# Supplementary Note: Stepwise Redesign of a Nanobody Against a DUF4054 Domain-Containing Protein

The target was a DUF4054 domain-containing protein from Oscillospiraceae, possibly one domain of a longer sequence. The binder was a nanobody. Every structure and outcome below was computed, not measured, so experiments might tell a different story.

Target sequence: MSLKNVTDRFLMLSGLGESDLKRWTPLCRDSLEYIESRLKNKDNSNENVCRISSAAAALAYYSYCLTTGTSGNPKRFKAGDIEIEQDYTQLTESAKALWLCEKEKISDLLKEEGFYFGRIIT

Starting nanobody: EVQLVESGGGLVQAGGSLRLFCAASGFTVSSHNMAWLRQAPGKRREWVALILRDGSTYYADSVKDRFTISRDNAKNTVSLQMNSLKPEDTAIYFCARFGGPRNFLWGQGTQVTVSS

Predicted starting complex, target first:
């Protein structure tokens, strides 16, 4: 059930549809397993499972943005009378921000360790 | 046509407050993840605050407890209340919609200048 919570939230974050899940469920699973391997306690309350699932979805979303961002070129966007050149760096910075906030929200559930969360899962 | 238009920027003294507004047209703000970002002179554009489709909010450490992101679904706007402003908050502030690469959209920005 935890994986479904992660994939549902991943679709919400990414704006992708159910037809995309076959491609991206492995990324969601890997993200969940990464966080689960670092938990202090294997048994968690429903509230903690929700927080863990939310963090796993944010990690999957960040990994998704890195994967798709590195394969694409910057795009130009027009907003009102001003053209603003977009690039994938801004999207991935927003996704990273979300992941780091979610990681902090579950920090009480994680094993004591600072340096491992600098690694990006793909 | 889909667009975002920011307003409410201006000159304010340190310690003051401003409220920024972002009007969306062509889509419903409550159906998307929305953000405020800023770019100070000579610096990279950085995120400031996020509000997700489910209403969850997130803040950069530098603005936490001073800034509040919210949305008004009836007016189809997102706002950023900025309190206890510092000179370091001087930047162009941008409203954005984000999701995947095709779902990313920026406004034109509004200038905020905080004088000491």
């Amino acid at each position: 059930m935890s994986l479904k919570n992660v994939t549902d939230r991943f679709l919400m974050l990414s704006g992708l549809g159910e037809s995309d899940l076959k491609r991206w469920t492995p990324l969601c699973r890997d993200s969940l397993e990464y966080i689960e391997s670092r938990l202090k306690n294997k048994d968690n309350s429903n509230e903690n499972v929700c927080r863990i699932s939310s963090a796993a979805a944010a990690l999957a979303y960040y990994s998704y943005c890195l994967t798709t961002g590195t394969s694409g070129n910057p795009k130009r966007f027009k907003a009102g009378d001003i053209e603003i050149e977009q690039d994938y760096t801004q999207l991935t910075e927003s996704a990273k921000a979300l992941w780091l906030c979610e990681k902090e929200k579950i920090s009480d559930l994680l094993k004591e360790e600072g340096f491992y969360f600098g690694r990006i899962i793909t | 046509e889909v667009q975002l238009v920011e307003s409410g920027g201006g000159l304010v003294q340190a310690g003051g407050s401003l409220r920024l507004f972002c009007a969306a047209s062509g889509f419903t703000v409550s159906s998307h993840n929305m953000a405020w970002l800023r770019q100070a002179p000579g610096k990279r554009r950085e995120w400031v605050a996020l509000i997700l489709r489910d209403g969850s909010t997130y803040y950069a450490d530098s603005v936490k407890d001073r800034f509040t992101i919210s949305r008004d679904n009836a007016k189809n706007t997102v706002s950023l209340q900025m309190n206890s402003l510092k000179p370091e908050d001087t930047a162009i502030y941008f409203c954005a919609r984000f999701g995947g690469p095709r779902n990313f959209l920026w406004g034109q920005g509004t200038q905020v200048t905080v004088s000491s």

Binder residues are numbered sequentially along the chain, not by an antibody scheme.

The starting nanobody sat on a largely helical face of the target. From CDR2, Asp54 formed a salt bridge with target Arg9, Leu52 and Arg53 covered target Leu13 and Met12, and Tyr58 packed on Leu98, Cys101 and Glu102, with a hydrogen bond to Glu102. In CDR3, Phe98 lay on target Tyr61, Gly99 and Gly100 made backbone hydrogen bonds to Tyr61 and Ser14, and Pro101 met Tyr88 and Leu91. CDR1 residue Asn33 hydrogen-bonded to the backbone of Leu13. Framework residues Arg45 and Trp106 rested on Gln90, and Trp47 on Ala97.

Each mutant was built from the best design so far and compared with it.

## 1. Ser56 to Tyr

Ser56, in CDR2, made only slight contact with target Arg9. The mutation put a large aromatic side chain there. The mutant was inferior by the score, and the starting design was kept. Tyr56 had no reliably modelled position, so the contacts offered no explanation.

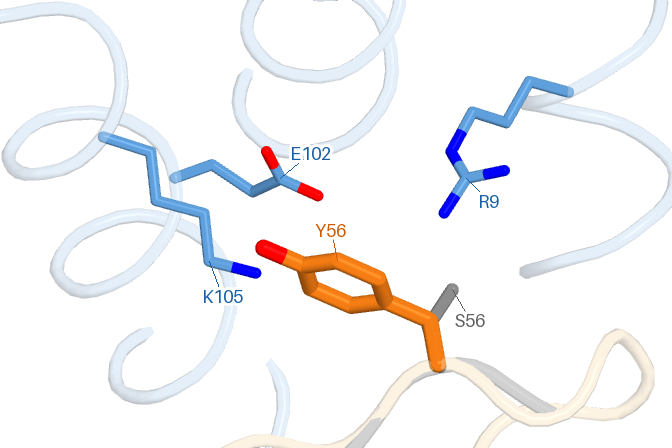
Ser56 to Tyr near target Arg9, Glu102 and Lys105, with the variant laid onto the earlier pose; the old side chain is gray, the new one orange and the target residues blue. In every panel, a dashed line is a polar contact in that particular model; the text goes by what most predictions agree on, which may be fewer bonds.

## 2. Phe104 to Tyr

Phe104, late in CDR3, grazed target Leu91. The mutation kept the ring and added a hydroxyl. Predicted affinity increased, and Tyr104 was carried forward. It packed on Gln90 as well as Leu91, perhaps because a ring with a polar group suited this mixed surface better.

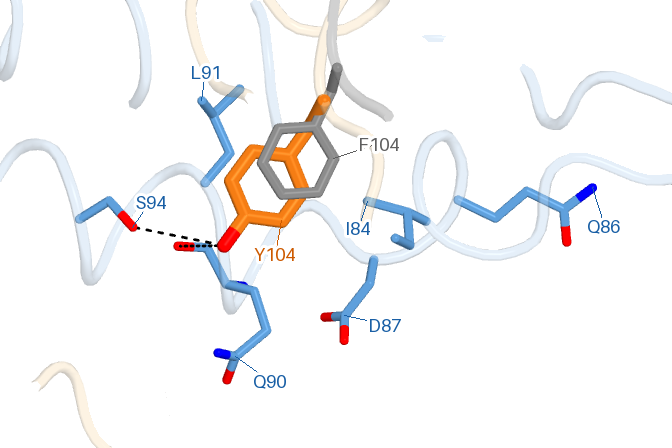
Phe104 to Tyr beside target Ile84, Gln86, Asp87, Gln90, Leu91 and Ser94.

## 3. Arg53 to Gly, Tyr59 to His and Tyr104 to Glu

Three mutations were made together. Arg53 packed on target Met12 and hydrogen-bonded to its backbone, Tyr59 hardly met Cys101, and Tyr104 packed on Gln90 and Leu91. The modelled interaction became much weaker, and the mutant was dropped. None of the new residues was placed with confidence. Glu104 would have brought negative charge near target Asp87, a possible cause, but the three effects could not be separated.

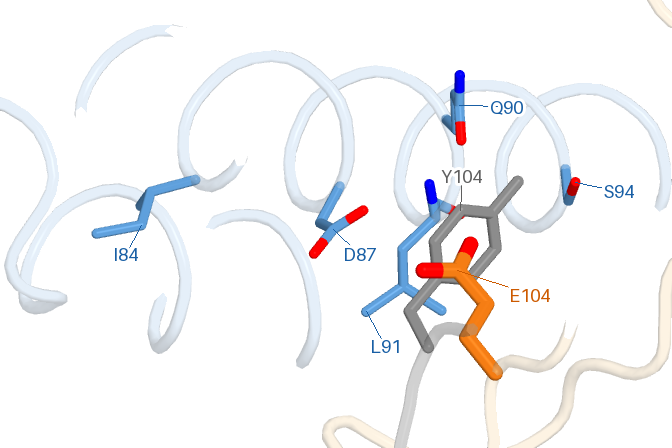
Tyr104 to Glu near target Ile84, Asp87, Gln90, Leu91 and Ser94.

## 4. Gly100 to Asn

Gly100, in CDR3, shared a backbone-to-backbone hydrogen bond with target Ser14. The mutation gave this position a polar side chain. By the score, the mutant was far superior, and Asn100 joined the best design so far. The original hydrogen bond remained, while the new side chain added another to the backbone of Ser14 and packed on Leu16 and Tyr64. These contacts, unavailable to glycine, probably helped.

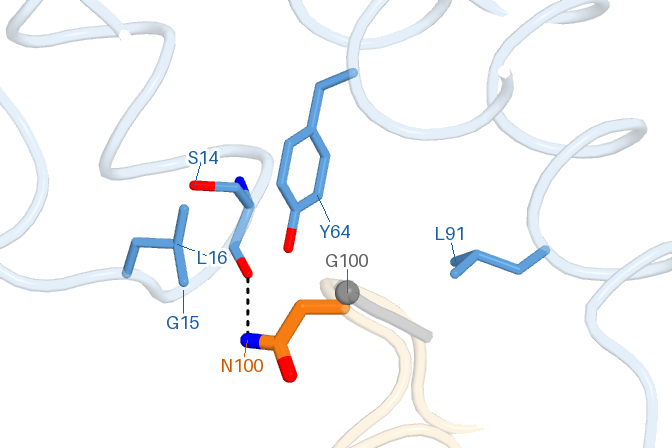
Gly100 to Asn among target Ser14, Gly15, Leu16, Tyr64 and Leu91.

## 5. Ser56 to Tyr, on the newer background

The first mutation was tried again, now alongside Tyr104 and Asn100. Ser56 still only brushed Arg9. Predicted affinity decreased once more, and Ser56 stayed. This time Tyr56 hydrogen-bonded to target Lys105, and Tyr104 gained packing on Asp87, but Pro101 lost its packing on Tyr64 and Tyr88. That lost packing may have outweighed the gains.

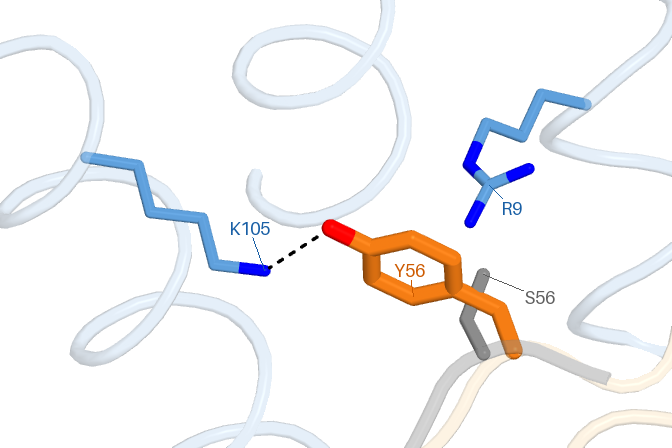
Ser56 to Tyr near target Arg9 and Lys105.

## 6. Asn33 to His

Asn33, in CDR1, hydrogen-bonded to the backbone of target Met12 and Leu13. Histidine is larger but also polar. The modelled interaction was much weaker, and the mutation was rejected. His33 nevertheless kept both hydrogen bonds and packed on the same two residues, so the contacts did not account for the drop.

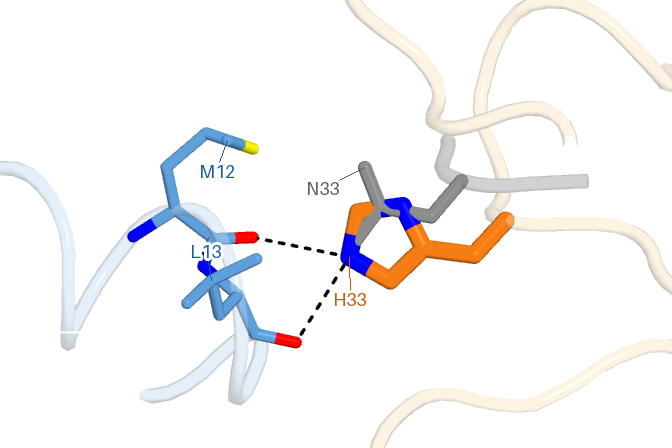
Asn33 to His against target Met12 and Leu13.

## 7. Ser56 to Lys, Phe98 to Leu and Asn100 to Leu

Here Ser56 barely reached Arg9, Phe98 packed on target Tyr61 and Leu91, and Asn100 held its hydrogen bonds to Ser14 and its packing on Leu16 and Tyr64. The triple mutant was far inferior by the score, leaving the best design so far unchanged. No new side chain had a dependable position. Leucine cannot replace the side-chain hydrogen bond of Asn100, which may have mattered, though the shares of the three mutations remained unknown.

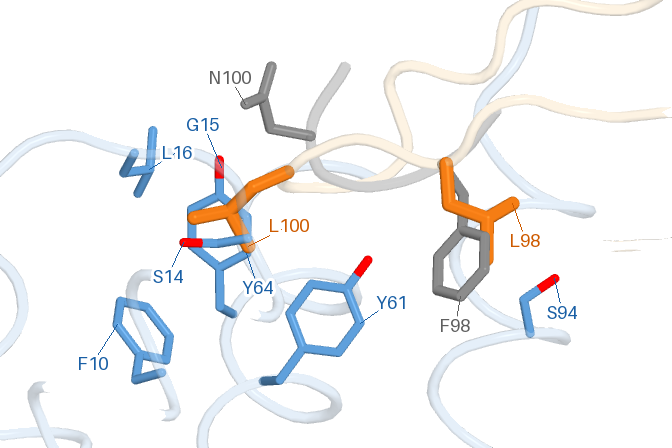
Phe98 to Leu and Asn100 to Leu near target Phe10, Ser14, Gly15, Leu16, Tyr61, Tyr64 and Ser94, with the variant laid onto the earlier pose.

## 8. Asn33 to Gly, Ser56 to Tyr and Phe98 to Trp

This mutant removed the Asn33 side chain, which hydrogen-bonded to the backbone of Met12 and Leu13. It also put Tyr in place of Ser56, which hardly met Arg9, and enlarged Phe98, which packed on Tyr61 and Leu91. The predicted interaction grew stronger, and all three mutations were carried forward. Gly33 made no steady contact and Tyr56 packed on Arg9. Trp98 hydrogen-bonded to Tyr61 and the backbone of Leu13, and packed on Tyr61, Leu91, Ser94 and Leu98. Its larger ring system, able to hydrogen-bond, plausibly contributed, but the trio was never separated.

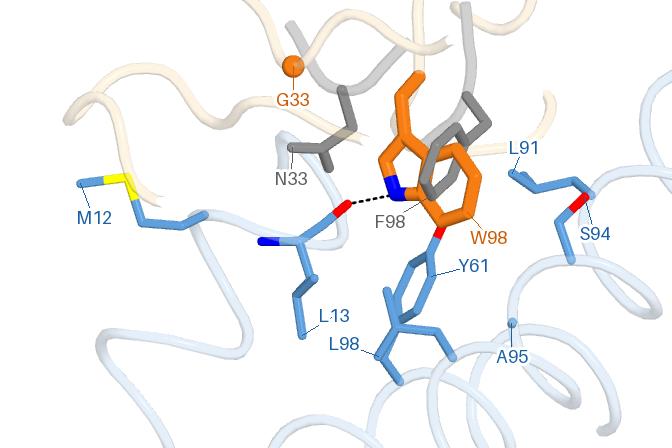
Asn33 to Gly and Phe98 to Trp near target Met12, Leu13, Tyr61, Leu91, Ser94, Ala95 and Leu98.

## 9. Tyr58 to Phe

Tyr58, in CDR2, now packed on target Leu13, Leu98 and Glu102, without its earlier hydrogen bond to Glu102. The mutation removed only its hydroxyl. Predicted affinity was essentially unchanged, and Tyr58 was retained. Phe58 packed on Arg9, Leu98 and Glu102. The model lost the Asp54 salt bridge and the Asn100 side-chain hydrogen bond, but Trp98 and Pro101 gained packing. Keeping the aromatic ring probably preserved most of this residue's role.

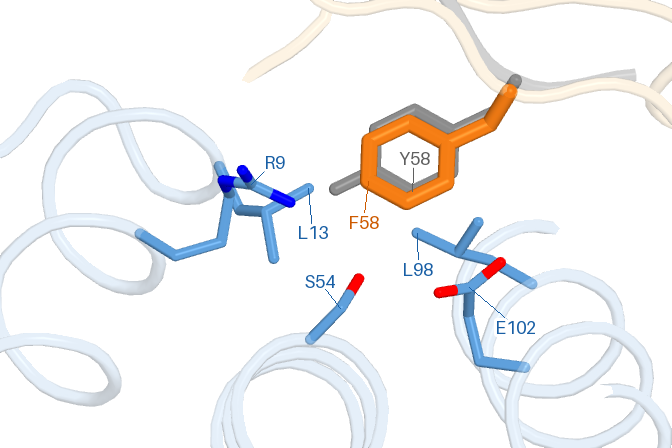
Tyr58 to Phe near target Arg9, Leu13, Ser54, Leu98 and Glu102.

## 10. Asp54 to Tyr

Asp54 paired with target Arg9 through a salt bridge and packed on Met12. Tyrosine carries no matching negative charge. The modelled interaction weakened greatly, and Asp54 remained. The nanobody adopted a different pose, in which Tyr54 packed on target Pro26, Arg29 and Asp30 and hydrogen-bonded to the backbone of Pro26. Losing the charge pairing with Arg9 may have favored this move.

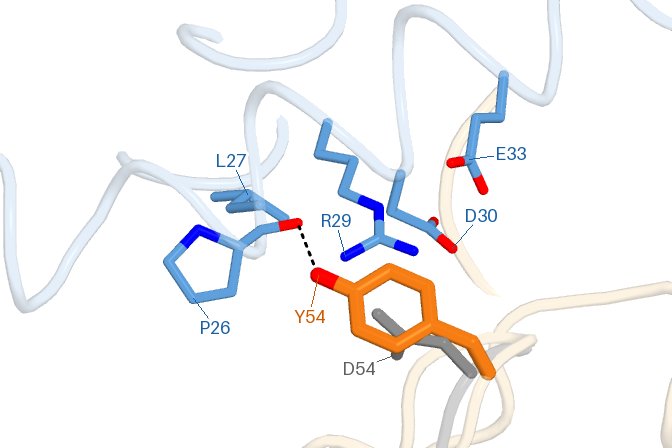
Asp54 to Tyr near target Pro26, Leu27, Arg29, Asp30 and Glu33, with the old binder laid onto the new pose.

## 11. Tyr59 to Met

Tyr59 sat at the edge of the interface, just within reach of target Cys101. The mutation replaced its ring with a flexible nonpolar chain. The score hardly moved, and Tyr59 was kept. Met59 touched Cys101 just as lightly, which fits a position with little direct role.

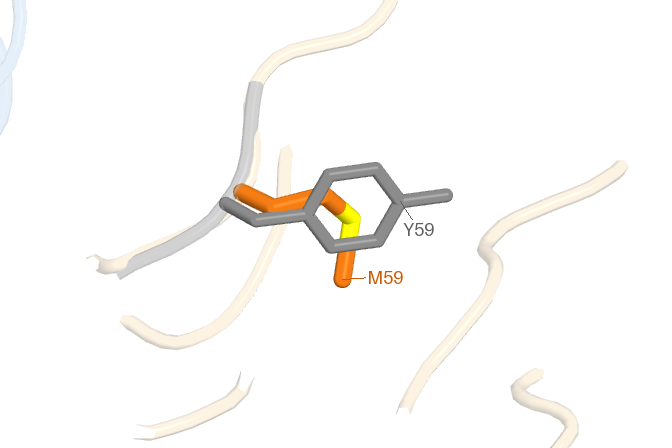
Tyr59 to Met, with no target residue close enough to be drawn.

## 12. Tyr56 to His

Tyr56 packed on target Arg9. Histidine offered a smaller aromatic ring. The two designs were level in predicted affinity, so Tyr56 stayed. His56 also packed on Arg9, suggesting that either ring could serve there.

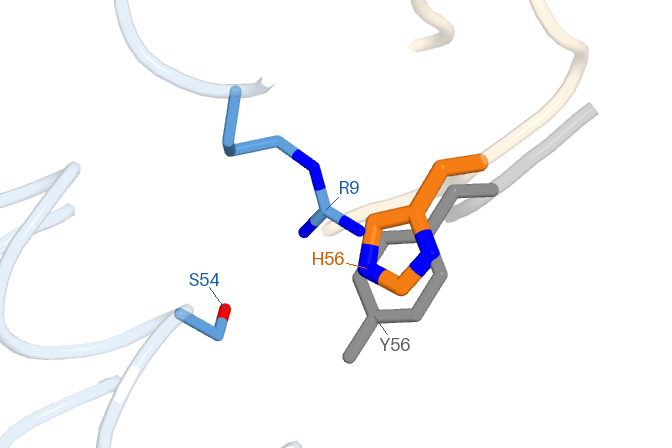
Tyr56 to His near target Arg9 and Ser54.

## 13. Tyr58 to Trp, Tyr59 to Asp and Tyr104 to Phe

Tyr58 packed on Leu13, Leu98 and Glu102, Tyr59 scarcely met Cys101, and Tyr104 packed on Asp87, Gln90 and Leu91. With all three changed, the mutant was much inferior by the score and was discarded. Trp58 actually gained packing on Arg9 and a hydrogen bond to Glu102. Phe104 lost Asp87, the Asp54 salt bridge disappeared, and Trp98 no longer packed on Leu98. These mixed changes did not identify a cause.

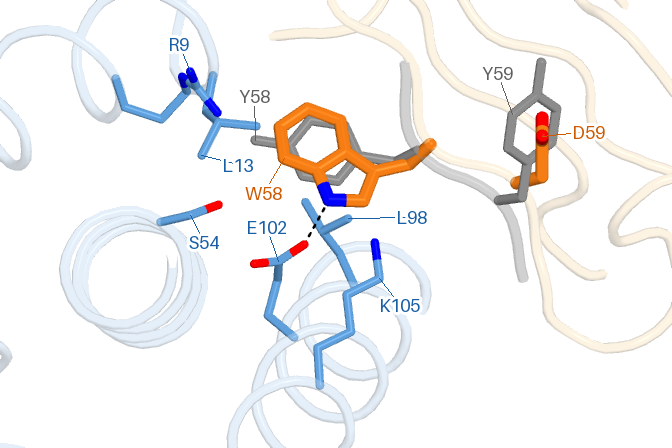
Tyr58 to Trp and Tyr59 to Asp near target Arg9, Leu13, Ser54, Leu98, Glu102 and Lys105.

## 14. Gly99 to Tyr

Gly99, in CDR3, made a backbone hydrogen bond to target Tyr61. The mutation added a bulky side chain. Predicted affinity fell sharply, and Gly99 was restored. Tyr99 only skimmed Ser14, Tyr61 and Leu91, while neighboring Asn100 lost both hydrogen bonds to Ser14 and its packing on Tyr64. The added bulk probably disturbed this close-fitting stretch.

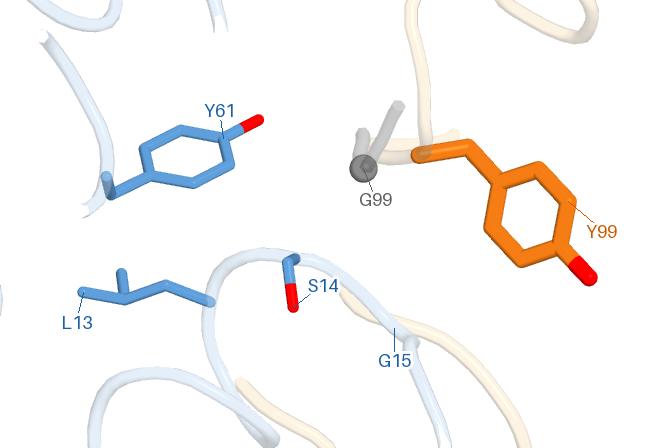
Gly99 to Tyr near target Leu13, Ser14, Gly15 and Tyr61.

## 15. Tyr59 to Arg, Pro101 to Gly and Tyr104 to Asp

Tyr59 had marginal contact with Cys101, Pro101 packed on target Tyr88, and Tyr104 packed on Asp87, Gln90 and Leu91. The combination made the modelled interaction far weaker and was not kept. None of the replacements settled into a confident position. Asp104 would have placed like charges near each other at Asp87, one possible factor among three.

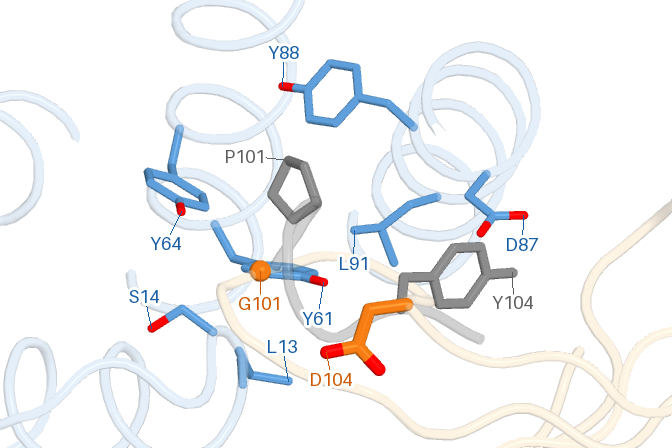
Pro101 to Gly and Tyr104 to Asp near target Leu13, Ser14, Tyr61, Tyr64, Asp87, Tyr88 and Leu91, with the variant laid onto the earlier pose.

## 16. Tyr58 to Glu, Asn100 to Asp and Leu105 to Thr

Tyr58 packed on Leu13, Leu98 and Glu102, Asn100 hydrogen-bonded to Ser14 and packed on Tyr64, and Leu105 lightly touched Asp87. The triple mutant was far inferior by the score, and all three original residues were retained. The new side chains had no trustworthy placement. Glu58 would have faced target Glu102 with the same charge, a plausible but unisolated problem.

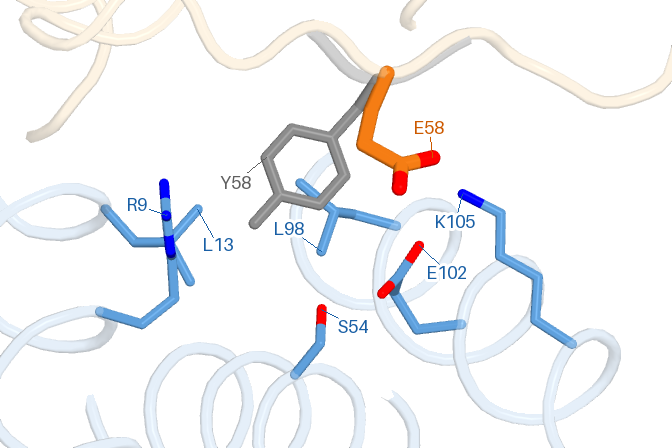
Tyr58 to Glu near target Arg9, Leu13, Ser54, Leu98, Glu102 and Lys105, with the variant laid onto the earlier pose.

## 17. Tyr104 to His

Tyr104 packed on Asp87, Gln90 and Leu91. Histidine kept a polar aromatic ring but made it smaller. Predicted affinity stayed about the same, and Tyr104 was kept. His104 packed only on Leu91, and Asn100 lost its hydrogen bonds to Ser14, while Trp98 and Pro101 gained packing on Ala95 and on Cys65 and Thr68, respectively. Those gains may have offset the losses.

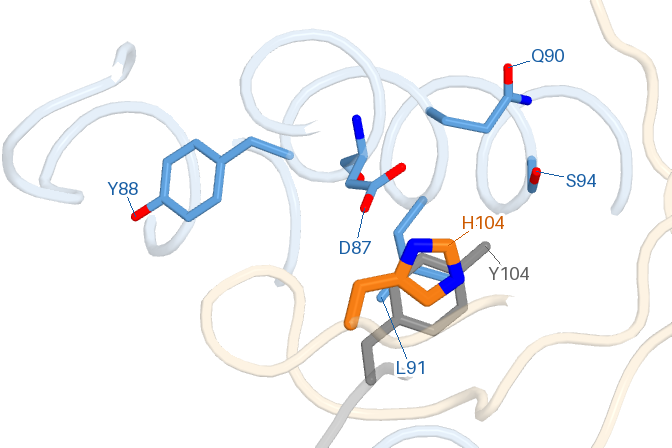
Tyr104 to His near target Asp87, Tyr88, Gln90, Leu91 and Ser94.

## 18. Asn100 to Trp

Asn100 held its two hydrogen bonds to Ser14 and packed on Tyr64. Tryptophan was much larger. The predicted interaction weakened severely, and Asn100 was kept. Trp100 retained the backbone hydrogen bond, gained one to Thr68, and packed on Tyr64, Gly69 and Leu91. The pose shifted, however, costing Arg45 its packing on Gln90 and Trp98 its packing on Leu91 and Leu98. Excess size was the likely reason.

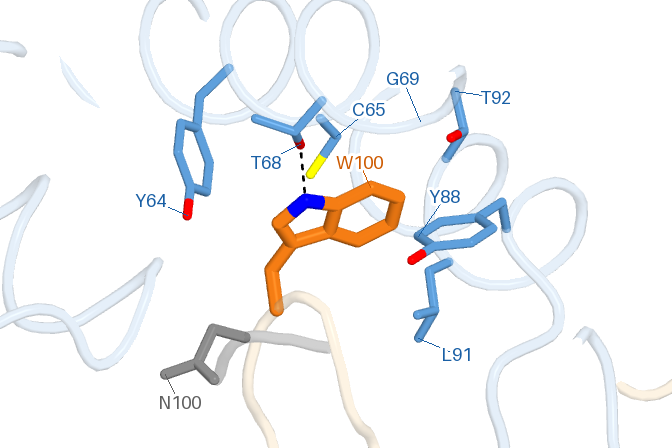
Asn100 to Trp near target Tyr64, Cys65, Thr68, Gly69, Tyr88, Leu91 and Thr92.

## The final design

The overall best was the design reached with mutant 8. It carried Gly33, Tyr56, Trp98, Asn100 and Tyr104, and its predicted affinity was far above that of the start.

Final nanobody: EVQLVESGGGLVQAGGSLRLFCAASGFTVSSHGMAWLRQAPGKRREWVALILRDGYTYYADSVKDRFTISRDNAKNTVSLQMNSLKPEDTAIYFCARWGNPRNYLWGQGTQVTVSS

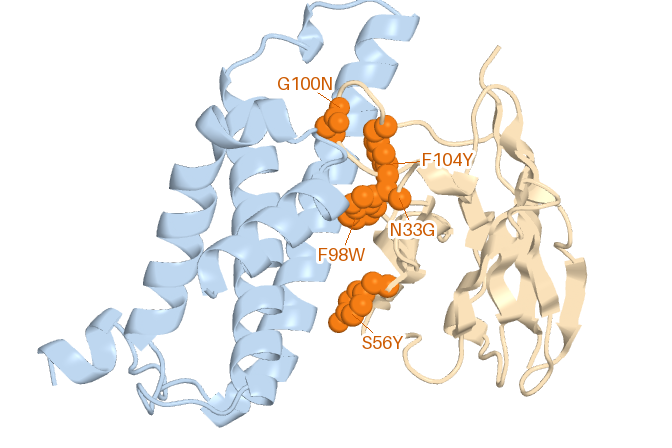
The whole final complex, with the target pale blue, the binder pale orange and the side chains that differ from the start shown as orange spheres.

## What this target wants from a binder

The predictions favored a compact CDR3 against target Leu13, Ser14, Tyr61 and Tyr64. Position 99 favored glycine over bulky tyrosine. Position 100 favored asparagine, whose modest polar side chain could reach the backbone of Ser14; tryptophan was much worse, while leucine and aspartate failed only in combinations. Position 98 appeared to suit a large aromatic residue, though Trp98 was tested only alongside other mutations.

At position 104, tyrosine outscored phenylalanine and histidine matched tyrosine, favoring a polar aromatic ring near Asp87, Gln90 and Leu91. Acidic residues there appeared only in failed combinations, but were best avoided beside Asp87.

In CDR2, the predictions favored keeping Asp54 opposite Arg9 over tyrosine, although one equally ranked model lacked the salt bridge. Position 58 accepted tyrosine or phenylalanine against Leu98 and Glu102; glutamate was a doubtful choice. Tyrosine at 56 lowered predicted affinity twice on its own, yet belonged to a successful trio, where histidine then matched it. Its value therefore seemed to depend on its surroundings. Position 59 tolerated methionine and offered little direct contact. At position 33, histidine was unfavorable despite good contacts, a reminder that added contacts alone did not guarantee a better prediction.